# Side-chain preferences of a nanobody against dimethylargininase

The target is a bacterial dimethylargininase: MWIAITREVSPALAACQLSFVERDAIDVDRARAQHAAYRAALEGLGCRVLELPAEAAWPDSVFVEDVALAFDELAIATRPGAESRRDEGSAVLELLGSVRAVSRIEAPGTLDGGDVLRIGKRVFVGISARSNAAGHGQLRDLLAPHGYTVESVAMRDCLHLKSAVTQVGESTVLVNPAWVDIGPFAGYDCIEIDPTEPHAANAVRVGDALLYPDGFPQTLARLRSAGIDVTTVDVSELQKAEGAVTCCSILLRSGAAPASA

The starting nanobody, numbered sequentially along its chain, is: QWQLVESGGGLVQAGGSLRLSCTASGRSDDGHSDGWYRQTAGNEREWVAFILRSGFTLYADSVKGRFTISRDNAKNTVYLQMNSLKPEDTAVYYCARWRLPPRRRGNKFYWGQGTPVTVSS

The predicted pose of the binder on its target:
Amino acid sequence: MWIAITREVSPALAACQLSFVERDAIDVDRARAQHAAYRAALEGLGCRVLELPAEAAWPDSVFVEDVALAFDELAIATRPGAESRRDEGSAVLELLGSVRAVSRIEAPGTLDGGDVLRIGKRVFVGISARSNAAGHGQLRDLLAPHGYTVESVAMRDCLHLKSAVTQVGESTVLVNPAWVDIGPFAGYDCIEIDPTEPHAANAVRVGDALLYPDGFPQTLARLRSAGIDVTTVDVSELQKAEGAVTCCSILLRSGAAPASA
Amino acid sequence: QWQLVESGGGLVQAGGSLRLSCTASGRSDDGHSDGWYRQTAGNEREWVAFILRSGFTLYADSVKGRFTISRDNAKNTVYLQMNSLKPEDTAVYYCARWRLPPRRRGNKFYWGQGTPVTVSS
């Protein structure tokens, strides 16, 4: 069974941090309705959703992906590259602490969870303004005892690695090759996004099913032609905040309850 | 270090109510989260309800609207009020307490001994 940790959309969402998209007016009530549909879609795919309350102090707090990582063996408190986001993670980490041992990325390391793509025991980390070499090194040190490898990946023209590449099948990735070097992914089947849909590479995999934005019909057709079972959801208001479908949840498999101290 | 002791379990008719208590021995403070889990024979422990440091509460879907978690820090005690009980709620109930360390160390997690609850049809 999958667990999904989410957070309700902040009433301050319109004040979100933007790097690679122009600011557009955000209908916060519509964003909340879209986020509720996103949660319902996760539940329909078999997730148990644990939702945290909205935080007016933190416009970006709906995007929980950036503040923590969940692996089978541990959870990791990230240290977001944006200083304004470094206090968002407390409640997310408290929930993760109920099911995982929690470690953290420490200064001077920075790491946004959106830069971290795990495929099995291979972990890819984007070289970005949000995630520095010290953050990459600390992540590698925390994960190596559990048999993970960590590879740094060059990227360009996007906020996070998962803006440019995500896993869409057991051995298949969806990629925007204009934004990321595809060499590290040569061992996988690569589906390229339609070049008219540059933001189309972000997808959430839950078991064998995929949750995907409905605004990318050309790329969606490629996914379905490859035999991938795709459920779509409207996240257009969240996309104005530079969010995507991986950004709004932390997914982990349920397991044994934490060991006693 | 905490030692957690549950009480309040027992046999109850479907539709009835029970109040579970979990008292922690040791230092009382407000820097921790508390939770209730339950376990049926042959299954993993499953989450029932959490109360975070802030006082924010979360519930498993199967118990929403029927169960209420609360905490009295002065008594170092966490409660689970269980109303409208169903036979499916039959389990051993465990309380738990944890806090996150400020550094790279893993969190400390403490379990109680468990208190059995049986809901007869």

All structures and outcomes described here come from computation, and none has been measured experimentally.

## CDR2, CDR1 and the target helix around Glu94

Bearing the L58I substitution, the binder is predicted to bind the target with essentially unchanged strength. In CDR2, Leu58 rests against target Leu50 and Leu95, whereas Ile58 meets target Leu52 and Leu95, and binder Ser33 loses its hydrogen bond to target Glu94. This hydrophobic patch appears to accept either isomer. The starting design remains the baseline.

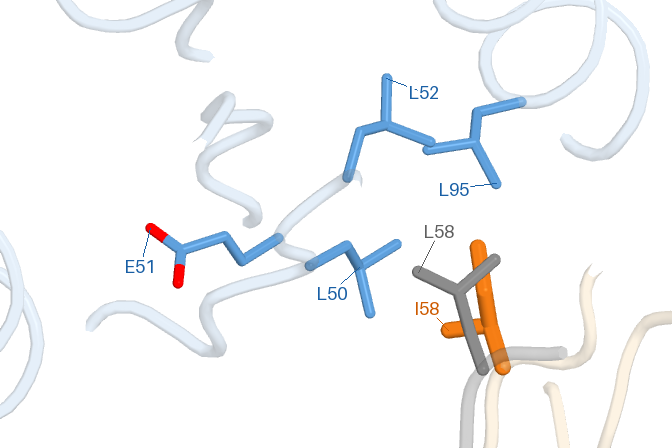
The L58I change, with the old side chain in gray, the new one in orange and target Leu50, Glu51, Leu52 and Leu95 in blue. In every panel, a dashed line is a polar contact in that particular model; a bond that most other predictions lack is treated as absent in the text.

Carrying R53S, the binder forms a modelled interaction that is stronger than that of the baseline. Arg53 of CDR2 makes a salt bridge with target Glu94, packs against it and hydrogen-bonds to target Ser90. Serine gives up these contacts but keeps a backbone hydrogen bond to Glu94 and adds one through its hydroxyl. A compact residue may suit this site because it costs less to immobilize than a long, flexible arginine. R53S is carried forward.

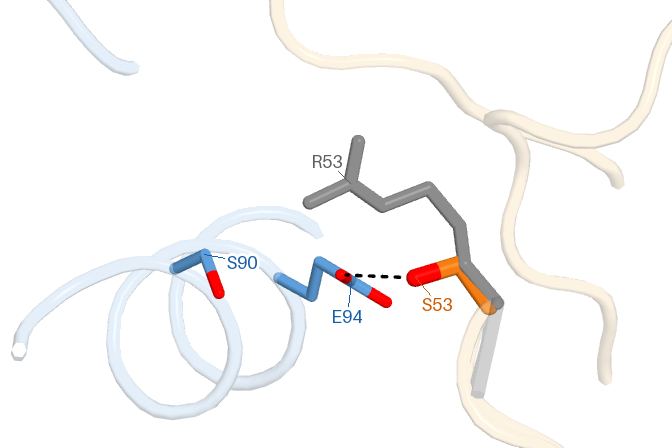
The R53S change beside target Ser90 and Glu94.

Relative to the baseline, S53Y and R105L together make the predicted interaction far weaker. Beforehand, binder Ser53 hydrogen-bonds to target Glu94, and Arg105 of CDR3 lies against target Ser103 and Leu142. The candidate cannot be placed reliably on the target, so there are no new contacts to interpret. Tyrosine might crowd the helix, but either change could be responsible, and both are dropped.

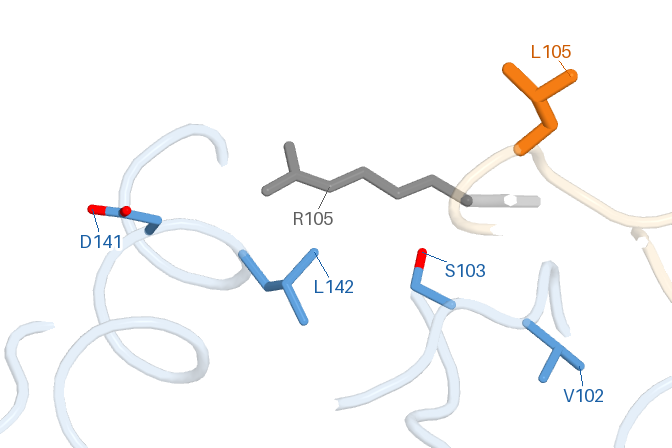
The R105L change with target Val102, Ser103, Asp141 and Leu142.

When the S33V variant is set against the baseline, its computed binding is superior. In CDR1, the hydrogen bond from Ser33 to target Glu94 gives way to valine packing on the same residue. Binder Tyr37 also gains contact with target Ala257, while binder Leu52 leaves Glu94. Valine plausibly covers the aliphatic part of the glutamate, whose carboxylate already has a partner in binder Ser53. S33V joins the baseline.

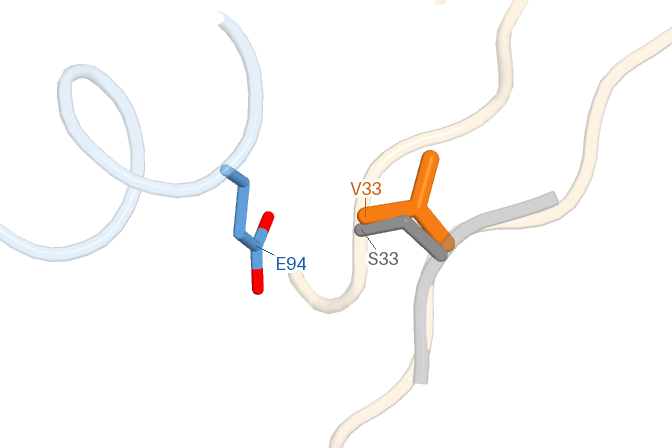
The S33V change next to target Glu94.

## CDR3 and the hydrophobic face of CDR2

Computationally, the binder carrying P102Y binds comparably to the baseline. Pro102 of CDR3 only grazes target Arg104, and tyrosine makes similarly marginal contact with target Arg104 and Glu106. The position seems too peripheral for an aromatic ring to bury useful surface, and proline stays.

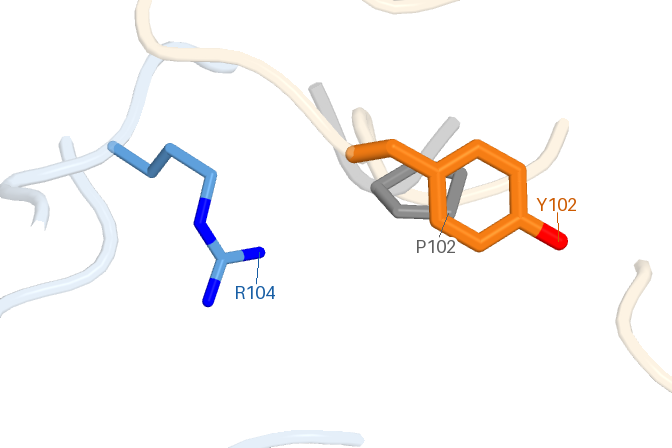
The P102Y change near target Arg104.

The candidate combining L58F and L100I is predicted to be about as strong a binder as the baseline. Phe58 retains the leucine's contacts with target Leu50 and Leu95 and extends to target Glu51 and Leu52. In CDR3, Ile100 keeps target Leu93 but exchanges Glu94 for Val102. Meanwhile, binder Phe56 loses target Leu52, and binder Phe109 loses target Ser98. Gains and losses may cancel, and the pair is not adopted.

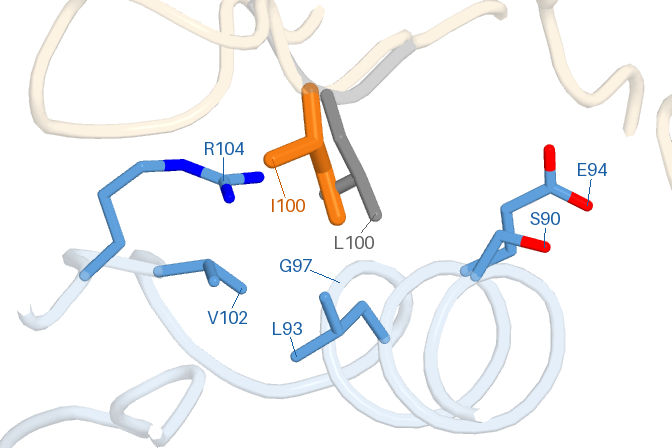
The L100I change of this pair among target Leu93, Glu94, Gly97 and Val102.

With the F56E substitution, the binder is expected to hold the target less strongly. Phe56 of CDR2 covers target Leu52 and Pro53. Glutamate keeps the proline contact and forms a salt bridge with target Arg7, but also approaches the like charge of target Glu55. Although neighbouring binder leucines gain packing, binder Gly106 loses its backbone hydrogen bond with target Val102. Repulsion and reduced hydrophobic cover probably outweigh the new ion pair, so Phe56 is retained.

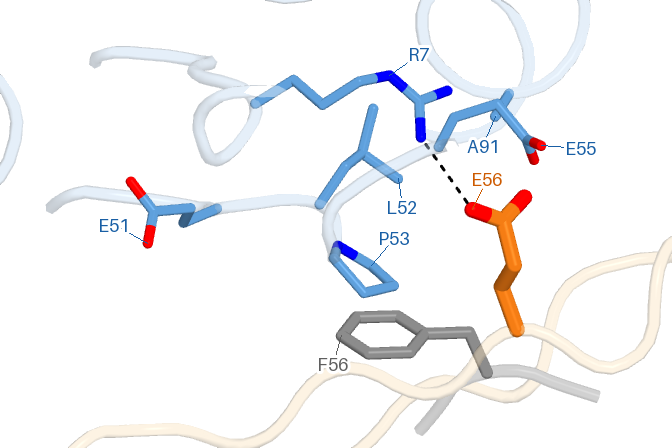
The F56E change with target Arg7, Leu52, Pro53 and Glu55.

## CDR3 along the target helix and loops

Carrying K108N, the binder forms a weaker predicted interaction than the baseline does. Lys108 leans on the target's terminal Ala261, whereas asparagine finds no lasting partner. Some packing appears elsewhere, but binder Gly106 and Asn107 both lose hydrogen bonds to the backbone of target Val102, and binder Phe109 parts from target Ser98. The long lysine may help keep this stretch of CDR3 aligned, and it is kept.

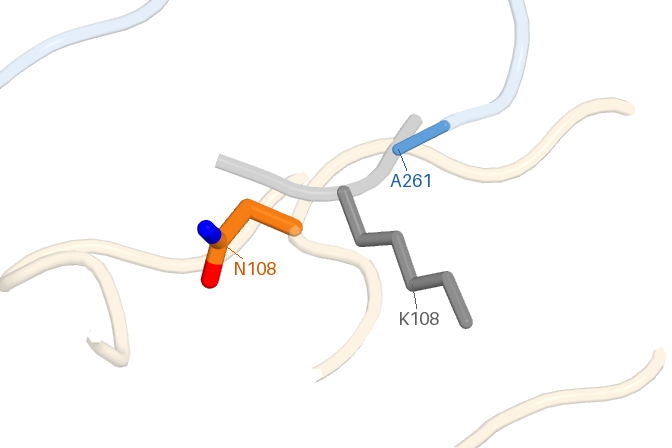
The K108N change beside target Ala261.

Relative to the baseline, V33Y with G106T weakens the modelled interaction. Binder Tyr33 packs against target Glu94, as valine does. Binder Thr106 touches target Ala101 but lacks the glycine's backbone hydrogen bond with target Val102. Despite added packing elsewhere, binder Trp98 also loses its bond to the Glu94 backbone. A branched residue may disturb a conformation that glycine allows, although the two changes cannot be separated here. Neither is carried forward.

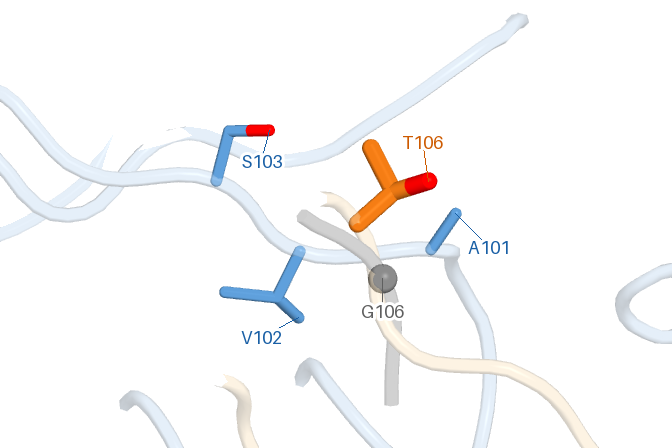
The G106T change against target Ala101, Val102 and Ser103.

Set against the baseline, the variant with L100I alone shows superior predicted binding. Leu100 contacts target Leu93 and Glu94, while isoleucine spans target Leu93 in the helix and Val102 in the following strand. Having two hydrophobic partners probably suits an aliphatic side chain, even though binder Phe109 loses contact with target Ser98. The result also suggests that L58F offsets this benefit in the earlier pair. L100I enters the baseline.

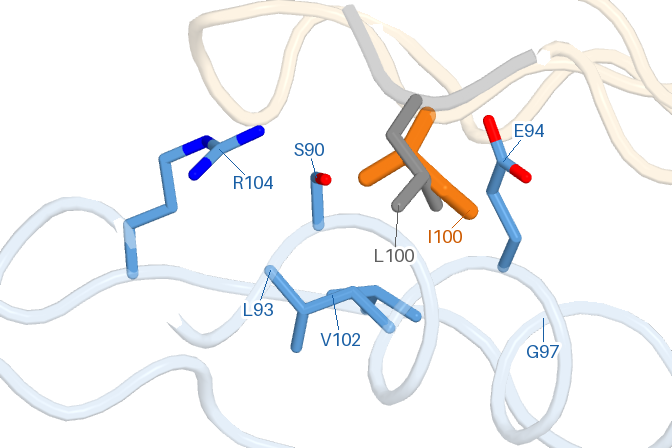
The L100I change alone, with target Leu93, Glu94, Gly97 and Val102.

In the computed comparison, the binder carrying W98N binds far less favorably than the baseline. Trp98 of CDR3 lies over target Gly97 and Ser98 and hydrogen-bonds to the backbone of target Glu94. Asparagine reaches only Gly97, through packing and a bond to its backbone. Binder Phe109 regains Ser98, but binder Ile100 loses target Val102, and binder Pro101 and Pro102 lose backbone bonds to target Arg104. The broad indole apparently covers the helix where glycine leaves room and supports the adjoining CDR3 residues. Trp98 stays.

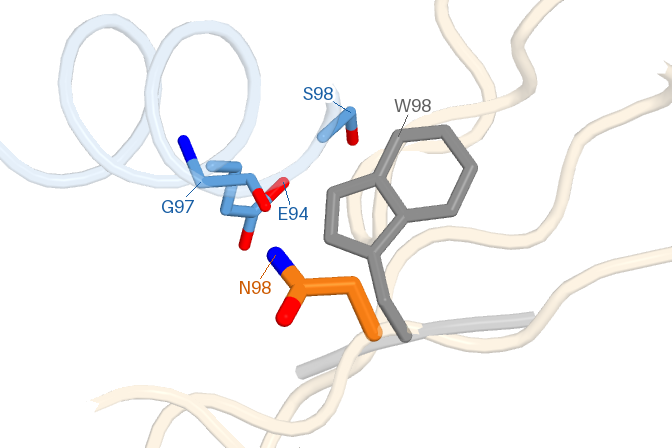
The W98N change over target Glu94, Gly97 and Ser98.

The variant with R105P and N107V is a stronger predicted binder than the baseline. In that baseline, binder Arg105 has no persistent contact, and binder Asn107 hydrogen-bonds to the backbone of target Arg100. Pro105 now sits against target Ser103, and Val107 against target Gly97 and Ala101. Binder Phe109 recovers target Ser98, although binder Asp61 comes near the like-charged target Glu43. Proline may stiffen the loop while valine fits the small nonpolar residues opposite, but their separate contributions are unknown. Both changes are carried forward.

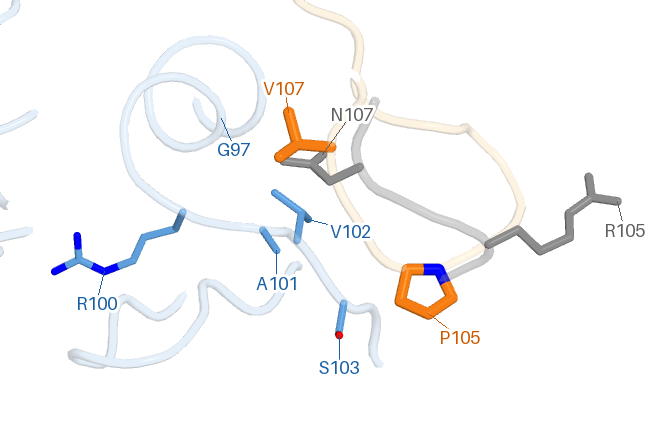
The R105P and N107V changes with target Gly97, Arg100, Ala101 and Ser103.

## Contacts at target Glu94 and the Val102 strand

Bearing S53N, the binder engages the target with about the same computed strength. Asparagine preserves the backbone hydrogen bond to target Glu94 but loses the one made by the serine hydroxyl. That side-chain bond therefore seems dispensable, and serine's advantage over arginine may lie mainly in its size. The baseline keeps Ser53.

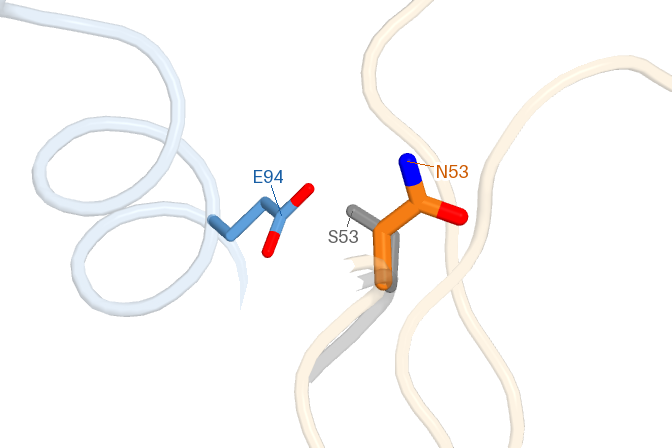
The S53N change beside target Glu94.

Carrying G106W, the binder forms a predicted interaction far weaker than that of the baseline. Gly106 pairs its backbone with that of target Val102, whereas tryptophan merely brushes target Ala101 and Val102. The flanking binder residues suffer too, with Pro105 losing target Ser103 and Val107 losing target Ala101. As the same backbone bond disappears in the threonine candidate, close approach to this strand probably depends on having no side chain here. Glycine is retained.

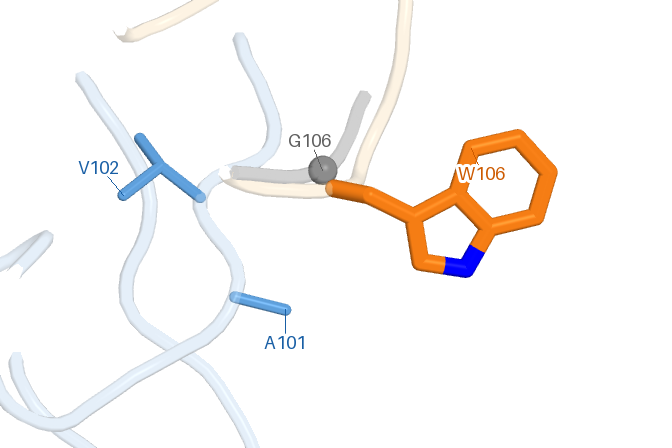
The G106W change near target Ala101 and Val102.

Relative to the baseline, P105H makes the modelled interaction neither appreciably stronger nor weaker. The proline's packing against target Ser103 is replaced by a histidine hydrogen bond to that residue and contacts with target Leu74 and Ala101. These additions may only compensate for lost rigidity, and Pro105 remains.

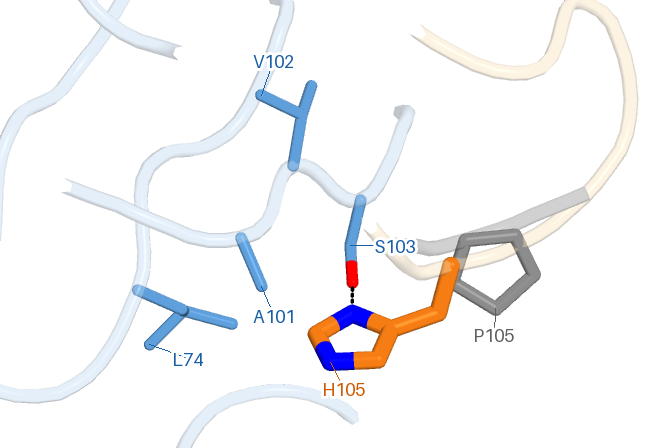
The P105H change among target Leu74, Ala101, Val102 and Ser103.

## The interface as a whole

The best design overall carries S33V, R53S, L100I, R105P and N107V, and its predicted binding is far better than that of the start. Its sequence is: QWQLVESGGGLVQAGGSLRLSCTASGRSDDGHVDGWYRQTAGNEREWVAFILSSGFTLYADSVKGRFTISRDNAKNTVYLQMNSLKPEDTAVYYCARWRIPPRRPGVKFYWGQGTPVTVSS

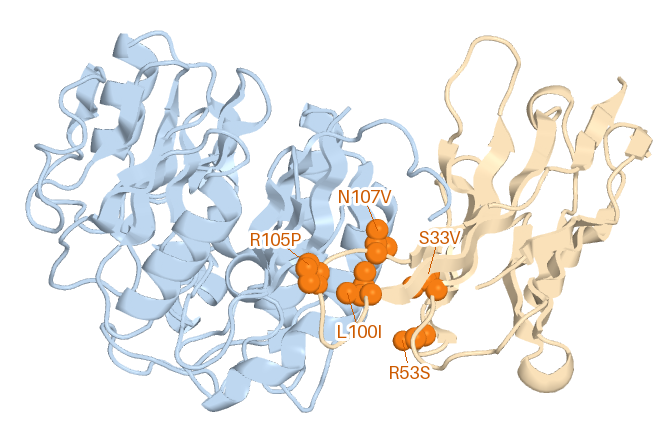
The final complex, with the target in pale blue, the binder in pale orange and the side chains that differ from the start as orange spheres.

The predictions favor a binder that covers the target helix from Leu93 to Ser98 and runs closely along the Val102 strand. In CDR3, this means a broad tryptophan at 98, isoleucine at 100 and glycine at 106, with proline or histidine at 105 alongside valine at 107, and lysine over asparagine at 108. Facing target Glu94, they favor valine at binder position 33 and a compact serine or asparagine at 53. The target's leucine patch is matched by phenylalanine at binder position 56 and leucine or isoleucine at 58. Binder Trp47, Phe50, Phe109, Tyr110 and Trp111 supply further aromatic contacts, although none is varied here.

Larger rings at binder positions 58 and 102 bring no evident predicted benefit. The changes to avoid are shrinking Trp98, adding bulk at Gly106, combining tyrosine at 53 with leucine at 105, and placing an acidic residue at 56 beside target Glu55.